# Fitting a nanobody to a DUF86 domain-containing protein

The site on this DUF86 domain-containing protein from Oceanospirillales posed a problem of mixed chemistry. Two helices and their connecting loop placed nonpolar side chains beside charges of both signs, so a binder had to cover the former without leaving the latter buried and unpaired.

Target sequence: MTDVELAIIDQFIVRFSKLQDAMGAKLFPNVLALTQEHGDLPTFIDKVNKLEKIGAIESASAWLRLREMRNQFAHDYPDDPEIQAGLLNKAYGMADDLLDCLSHIKVFSEPYRAM

Starting nanobody: EVQLVESGGGVVQPGGSLRLSCAASGSISSFNILAWYRQAPGKQRELVALIISGDITYSADSVKGRFTISRVNAKDTVYLQMNSLRPEDTALYYCYMWRRRGGSQYKYWGQGTLVTVSS

The two are predicted to dock like this:
């Protein structure tokens, strides 16, 4: 049981990171281009802040906080079942937050895709 | 060897607030897990909140939105801010810290601080 929970957490971090990186590297620039807001945004943080300003994401700080949390998440942990359950519950919450962000961007983008 | 001493427990009315402190005798920045557990009369000890490496936090569903775990590395102290307290929060609250050093795991527990929520 403990080994399975640790394996699930490890796989969560890999899949979460791949999705979030794809959002940052591909989805965000494409949404900025679709809305004609892709101008001079020299940093990634500038891009995320612009996405918030135009309403494509609800909160730049929340998205960046998810990135910080995912980067710190996958490390050495005890074989304590309550700690592992807490880690797993946190992982599910982070996944929900990221998918909510993705869903919001999808809804935001629909009118522009008809153009 | 690290010793943990909790403080800040007491008697408080429902809806009130308390801030628990856990002072460590050594640097808390070396720990991967900092946590608070509690044990109510007649119940098993349960995890309340934890800090994972850096500043990632988790709180149990029963206290989410009401309790906040935090730390101040310069003071080697972990805190539990407890708001909107309810009678079911009555328990002995324990500080917990965990790290791995040289391939060995080290767990440290405090002796606990009592929180009583009653009208």
């Amino acid at each position: 049981m403990t080994d399975v929970e640790l394996a699930i957490i490890d796989q969560f971090i890999v899949r979460f990171s791949k999705l979030q990186d794809a959002m940052g590297a591909k989805l965000f620039p494409n949404v900025l281009a679709l809305t004609q807001e892709h101008g001079d945004l020299p940093t990634f943080i500038d891009k995320v802040n612009k996405l918030e300003k135009i309403g494509a994401i609800e909160s730049a700080s929340a998205w960046l906080r998810l990135r910080e949390m995912r980067n710190q998440f996958a490390h050495d942990y005890p074989d304590d079942p309550e700690i592992q359950a807490g880690l797993l519950n946190k992982a599910y919450g982070m996944a929900d937050d990221l998918l909510d962000c993705l869903s919001h961007i999808k809804v935001f983008s629909e009118p522009y895709r008809a153009m | 060897e690290v010793q943990l001493v909790e403080s800040g427990g007491g008697v408080v009315q429902p809806g009130g607030s308390l801030r628990l402190s856990c002072a460590a005798s050594g640097s808390i920045s070396s720990f991967n897990i900092l946590a608070w557990y509690r044990q109510a009369p007649g119940k098993q000890r349960e995890l309340v909140a934890l800090i994972i490496s850096g500043d990632i936090t988790y709180s149990a569903d029963s206290v989410k939105g009401r309790f906040t775990i935090s730390r101040v590395n310069a003071k080697d102290t972990v805190y539990l801010q407890m708001n909107s307290l309810r009678p079911e929060d009555t328990a002995l609250y324990y500080c917990y810290m965990w790290r791995r050093r040289g391939g060995s795991q080290y767990k440290y527990w405090g002796q606990g601080t009592l929180v009583t929520v009653s009208s």

All structures and outcomes here were computed, not measured. Each mutant was compared with the baseline, the best design up to that point. Numbering runs sequentially along each chain, without an antibody scheme, and residues belong to the nanobody unless assigned to the target.

In the starting model, CDR2 lay against both target helices, while Ile33 of CDR1 and Trp98 and Arg100 of CDR3 met the connecting loop. Framework residues Tyr37 and Leu47 hydrogen-bonded to target Asp80 and Glu82, respectively.

## I56S

I56S in CDR2 was predicted to diminish binding greatly. Ile56 had nestled among target Met69, Gln72, Phe73 and Lys90, whereas the mutant could not be placed reliably. Small, polar serine probably left this patch uncovered.

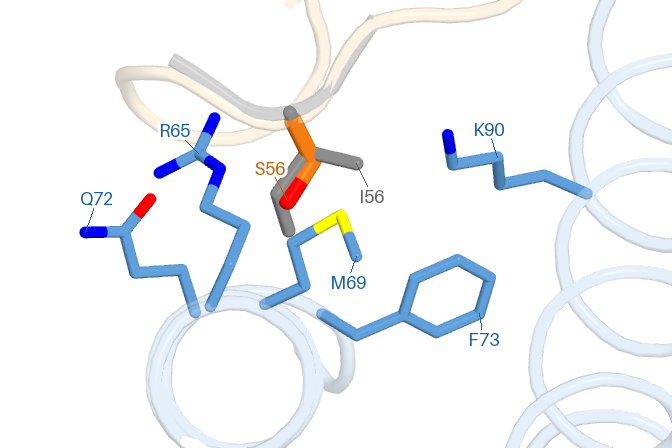
I56S is overlaid on the baseline pose, with the old side chain gray, the new one orange and target residues, including Met69, Gln72 and Phe73, blue. Throughout, dashed lines are the polar contacts of just the one model drawn; only those that persist from model to model count as bonds in the text.

## L50V

The predicted effect of L50V in CDR2 was strongly negative. Leu50 had only grazed target Ile83, yet shortening it left the binding mode uncertain. So slight a contact did not explain the size of the loss.

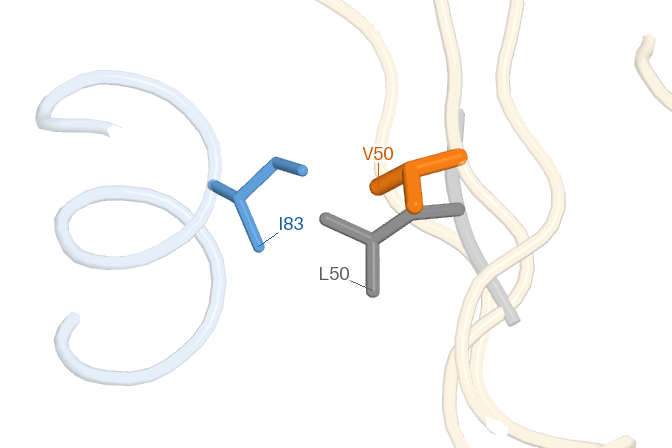
L50V is shown beside target Ile83.

## Q105F

With Q105F in CDR3, computed binding went down sharply. Gln105 had skirted target Pro78 and Asp79, and the mutant gave no dependable complex. A nonpolar ring may have suited this acidic edge poorly.

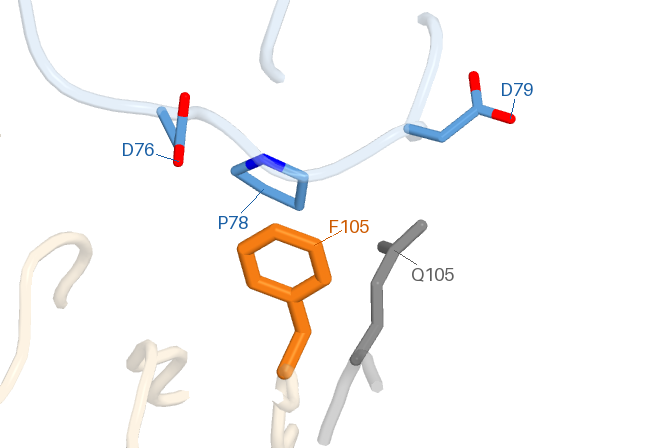
Q105F is shown with target Asp76, Pro78 and Asp79.

## I33M

The CDR1 mutant I33M was predicted to bind far worse. Ile33 had rested against target Tyr77, Pro78 and Ile83, while methionine's contacts could not be established. Both side chains are nonpolar, which suggested that shape mattered.

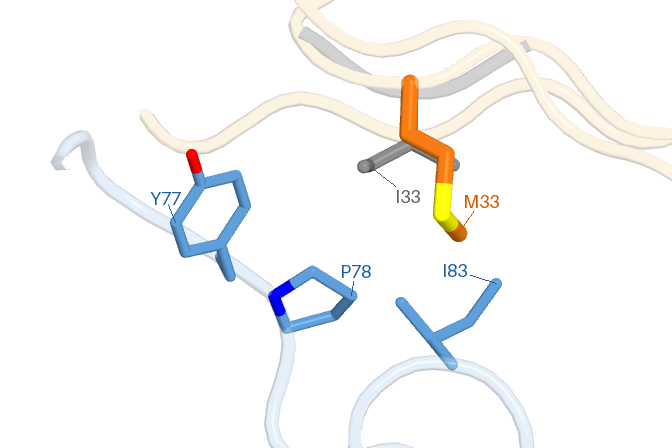
I33M is overlaid on the baseline pose near target Tyr77, Pro78 and Ile83.

## T57I + Y58F

Together, T57I + Y58F in CDR2 had a large negative predicted effect. The Thr57 backbone had hydrogen-bonded to target Lys90, and Tyr58 had covered target Gly86, Asn89 and Lys90, bonding to the asparagine. No reliable arrangement emerged for the mutant. Loss of the tyrosine hydroxyl was a possible cause, but the pair did not separate the two changes.

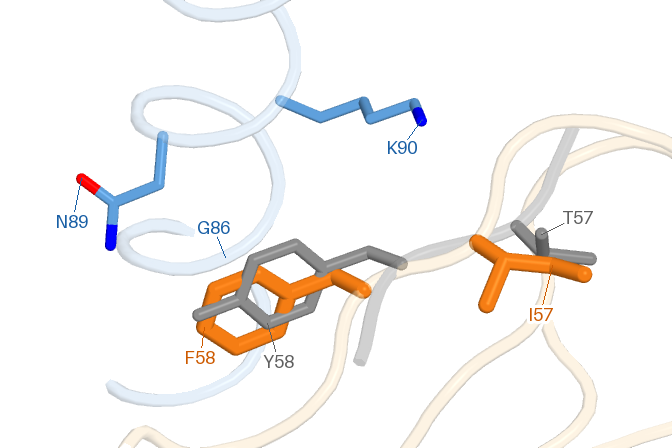
T57I + Y58F is shown with target Gly86, Asn89 and Lys90.

## Y58H

Y58H alone sent computed binding steeply down. The mutant's position on the target was uncertain, but histidine's smaller, more polar ring may have failed to cover the helix around target Gly86 as tyrosine had.

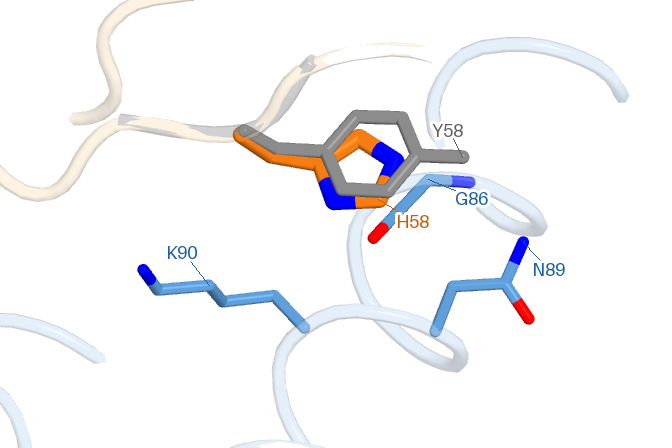
Y58H is overlaid on the baseline pose beside target Gly86, Asn89 and Lys90.

## I56V

I56V was predicted to bind much worse, and its complex could not be modelled with confidence. Valine keeps isoleucine's branching and nonpolar character but is one carbon smaller. Together with the serine result, this suggested that reach toward target Met69 and Phe73 mattered.

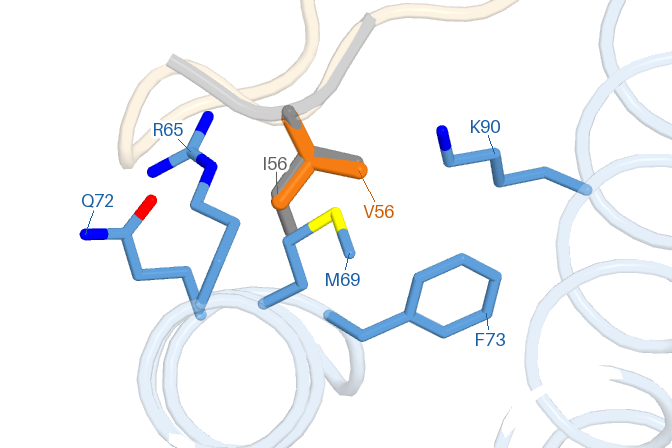
I56V is overlaid on the baseline pose among target Met69, Gln72, Phe73 and Lys90.

## N32L + Y58M

N32L + Y58M, spanning CDR1 and CDR2, was predicted to diminish binding severely. Asn32 had only brushed target Asp76, while Tyr58 had lain along a target helix. The mutant gave no trustworthy contacts, and losing either the amide or the ring could have been responsible.

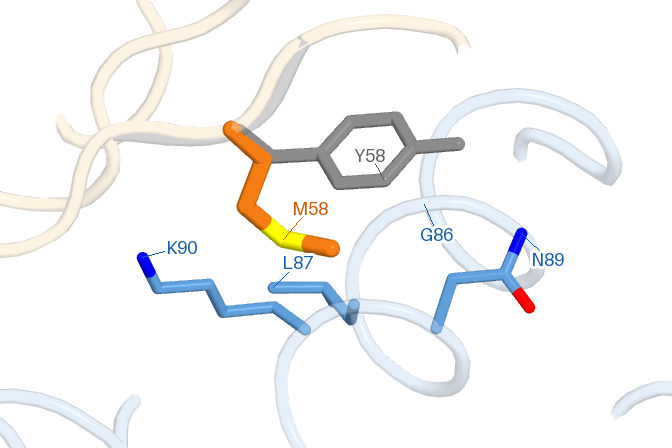
Y58M is overlaid on the baseline pose near target Gly86, Leu87, Asn89 and Lys90.

## S53R

S53R in CDR2 was predicted to boost binding, and it entered the baseline. Serine had scarcely reached target Gln72 and His75, whereas the longer arginine leaned on that histidine. New hydrogen bonds also joined Asn32 to the backbone of target Asp76, and the Gly54 backbone to target Arg65, so the benefit may have been partly indirect.

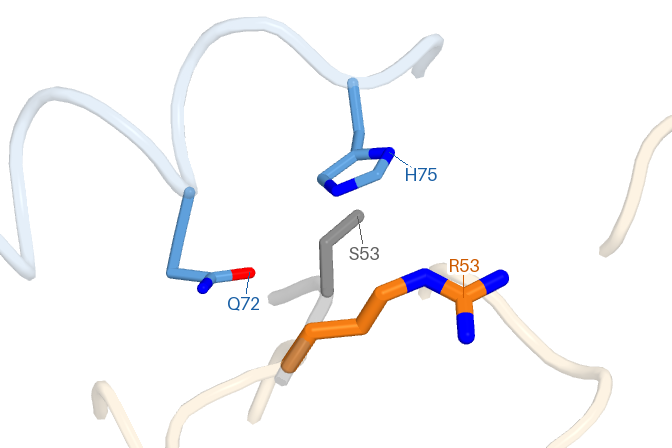
S53R is shown with target Gln72 and His75.

## I33F

Against the new baseline, I33F had a negative predicted effect. Isoleucine's contacts with target Tyr77, Pro78 and Ile83 gave way to an uncertain complex. The rigid ring perhaps fitted poorly where a compact, branched side chain had sat.

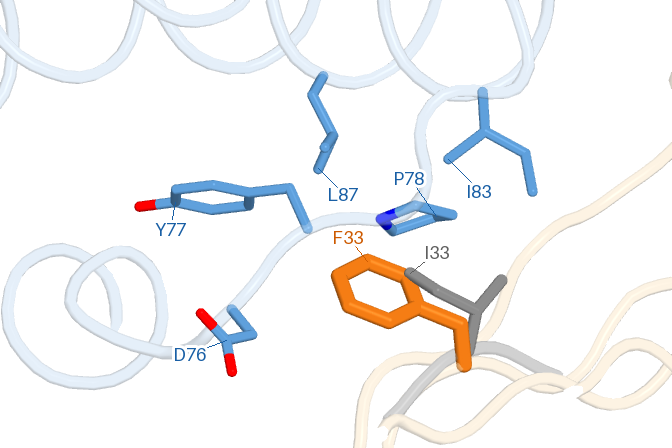
I33F is shown near target Tyr77, Pro78 and Ile83.

## N32S + R53L

Computed binding went far down with N32S + R53L. The changes removed the amide bonded to the backbone of target Asp76 and the arginine resting on target His75. With no credible model of the complex, their shares of the loss remained unknown.

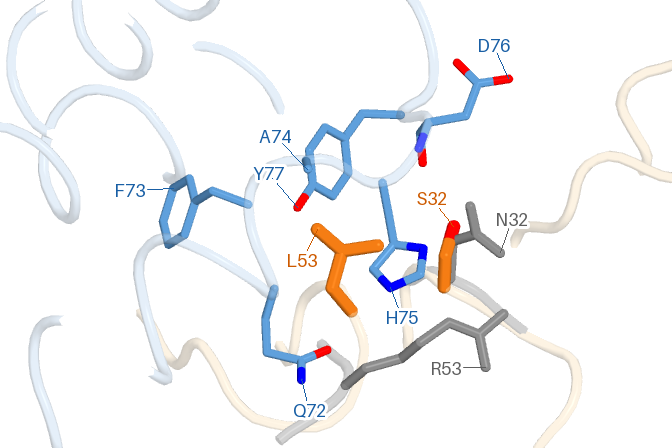
N32S + R53L is overlaid on the baseline pose along target Gln72 to Tyr77.

## Y96R + W98Y

The CDR3 mutant Y96R + W98Y was predicted to bind far worse. Tyr96 had contacted target Ile83, and Trp98 had spanned target Asp76, Tyr77 and Pro78. The mutant lacked a reliable placement; a charge beside a nonpolar residue, a smaller ring over the loop, or both may have been costly.

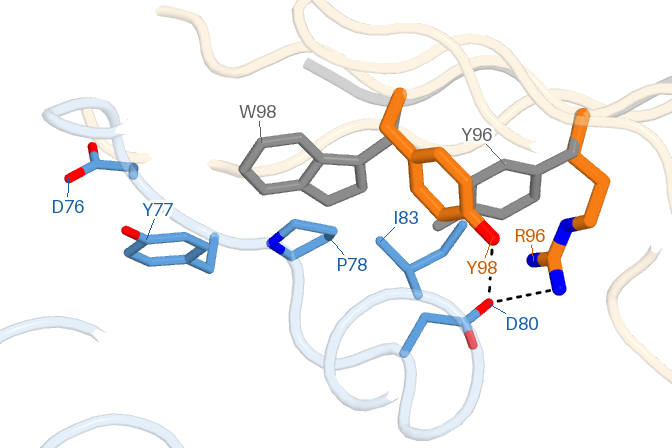
Y96R + W98Y is shown with target Asp76, Tyr77, Pro78, Asp80 and Ile83.

## R53G + I56P

For R53G + I56P, the predicted effect was heavily negative. The replaced side chains had engaged target His75 and the patch around target Met69, and no new contacts could be assigned. Glycine loosens a backbone and proline restricts it, so either might also have reshaped CDR2.

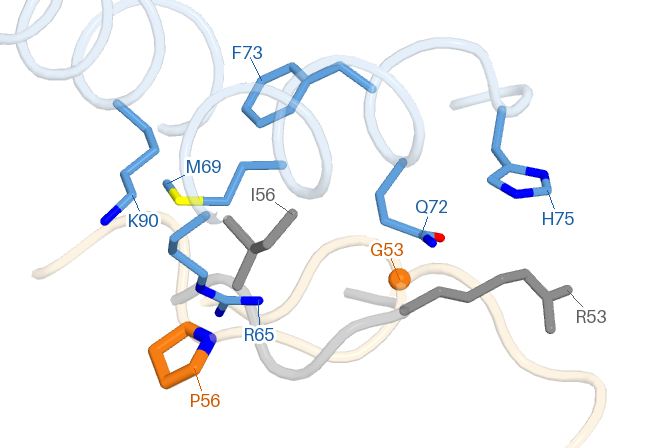
R53G + I56P is overlaid on the baseline pose near target Met69, Gln72, Phe73 and His75.

## I33L

I33L was predicted to diminish binding greatly, and it left the docking uncertain. Leucine matches isoleucine in size but branches one carbon farther out. After methionine and phenylalanine, this strengthened the inference that the surface at target Pro78 and Ile83 favored isoleucine's particular shape.

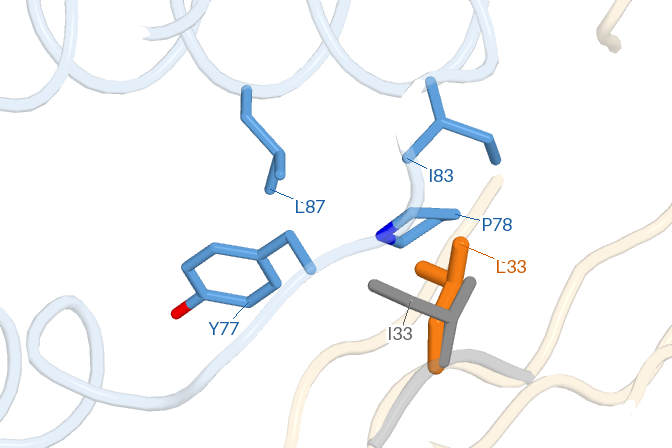
I33L is overlaid on the baseline pose beside target Tyr77, Pro78, Ile83 and Leu87.

## L50F + G54R

With L50F + G54R in CDR2, computed binding went up, and both changes joined S53R in the baseline. Leu50 had by then lain against target Ile83 and Leu87; phenylalanine kept those contacts and added target Gly86, whose lack of a side chain leaves room for a ring.

Gly54 had offered a backbone hydrogen bond to target Arg65. Arg54 instead formed a salt bridge with target Glu68 and lay against target Gln72, making a backbone hydrogen bond to it, although it approached the like charge of target Arg65. Arg53 shifted from target His75 to target Gln72 and Ala74, while Asn32 lost its bond to target Asp76 and Ile33 its contact with target Tyr77. The gains apparently outweighed these costs, but neither change could be credited alone.

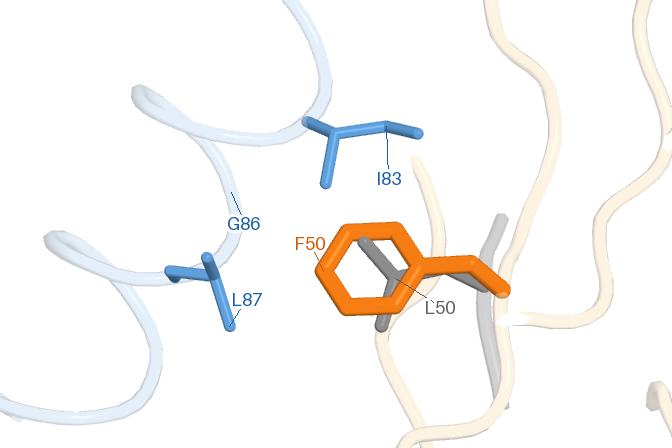
L50F is shown with target Ile83, Gly86 and Leu87.

## T57I

T57I, now on its own, was predicted to bind worse. The backbone hydrogen bond to target Lys90 survived, and Asp55 gained contact with target Gln72. However, Ile52 parted from target Phe73 and Leu87, and Arg53 from target Ala74, suggesting that threonine had helped position the loop.

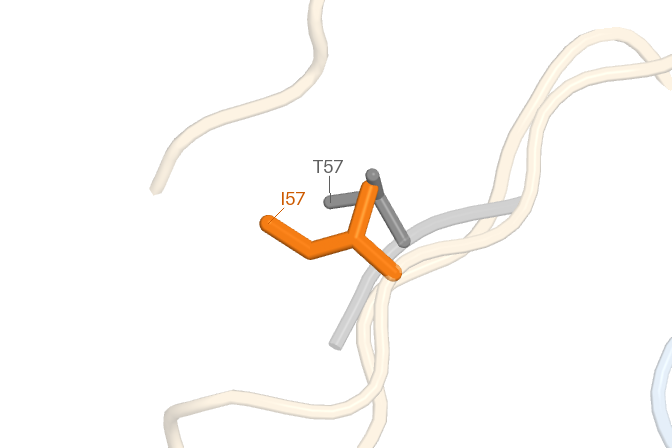
T57I is shown with no target residue near enough to be drawn.

## I56P

The single change I56P had a strongly negative predicted effect. Proline still touched target Met69, Gln72 and Lys90 but missed target Phe73, consistent with the need for reach inferred from serine and valine. Arg53 also lost its bond to the backbone of target Gln72 and its contact with target Ala74. Asn32 regained its bond to target Asp76, and Arg54 no longer crowded target Arg65, but these evidently did not compensate.

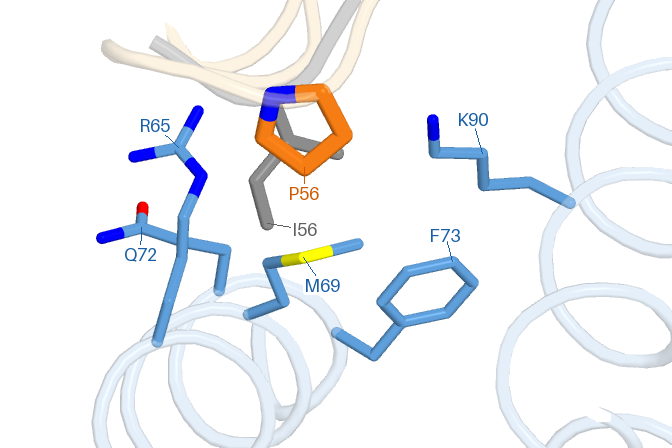
I56P is shown among target Arg65, Met69, Gln72, Phe73 and Lys90.

## I52Y

The CDR2 mutant I52Y was predicted to bind better and became the baseline. Tyrosine kept isoleucine's contacts with target Phe73 and Leu87, added target Tyr77, and hydrogen-bonded to the backbone of target Ala74. A ring with a polar tip plausibly suited this aromatic patch bordered by backbone. Arg53 lost contact with target Ala74, but Arg100 gained a hydrogen bond to the backbone of target Tyr77, and Gln105 bonded to both the backbone and side chain of target Asp79.

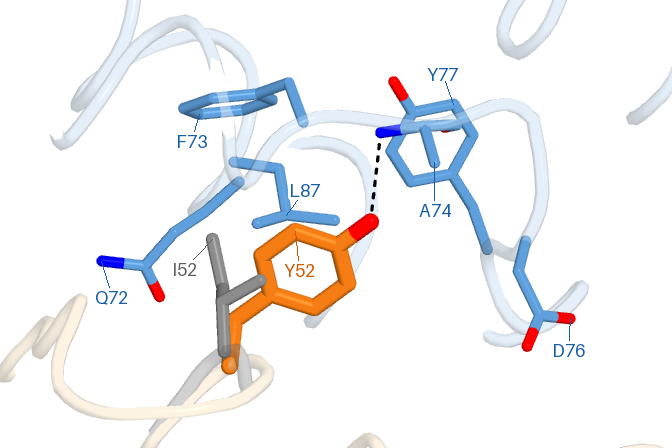
I52Y is shown with target Phe73, Ala74, Tyr77 and Leu87.

## L50F + I52Y + S53R + G54R

The best design overall carried L50F + I52Y + S53R + G54R. It was predicted to bind far better than the starting nanobody, with a confidently modelled interface.

Final sequence: EVQLVESGGGVVQPGGSLRLSCAASGSISSFNILAWYRQAPGKQRELVAFIYRRDITYSADSVKGRFTISRVNAKDTVYLQMNSLRPEDTALYYCYMWRRRGGSQYKYWGQGTLVTVSS

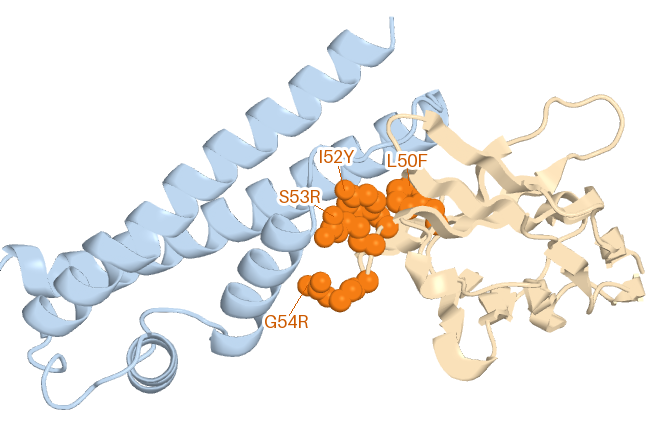
The whole complex shows the target in pale blue and the nanobody in pale orange, with the side chains of L50F + I52Y + S53R + G54R as orange spheres.

## What the target wanted from a binder

The predictions favored a closely fitted nonpolar center: Ile56 against target Met69 and Phe73, and Ile33 against target Pro78 and Ile83. Aromatic side chains completed it, with Tyr52 at target Phe73 and Tyr77, Phe50 and Tyr58 over target Gly86, Tyr96 at target Ile83 and Trp98 across the connecting loop.

Around this center, the favored design paired opposite charges: Arg54 with target Glu68, Asp55 with target Arg65, Arg100 with target Asp76, and Lys107 with target Asp79. Polar side chains supplied hydrogen bonds, notably Arg53 to target Gln72, Gln105 to target Asp79 and Tyr37 to target Asp80. Phe50 and Arg54 were supported only as a pair, and several other positions were never varied alone.

The predictions disfavored smaller side chains at positions 50 and 56, the replacements tried for Ile33 and Tyr58, and nonpolar substitutes for Thr57 and Gln105. Even conservative swaps were costly, whereas every predicted gain came from larger CDR2 side chains that reached more of the target.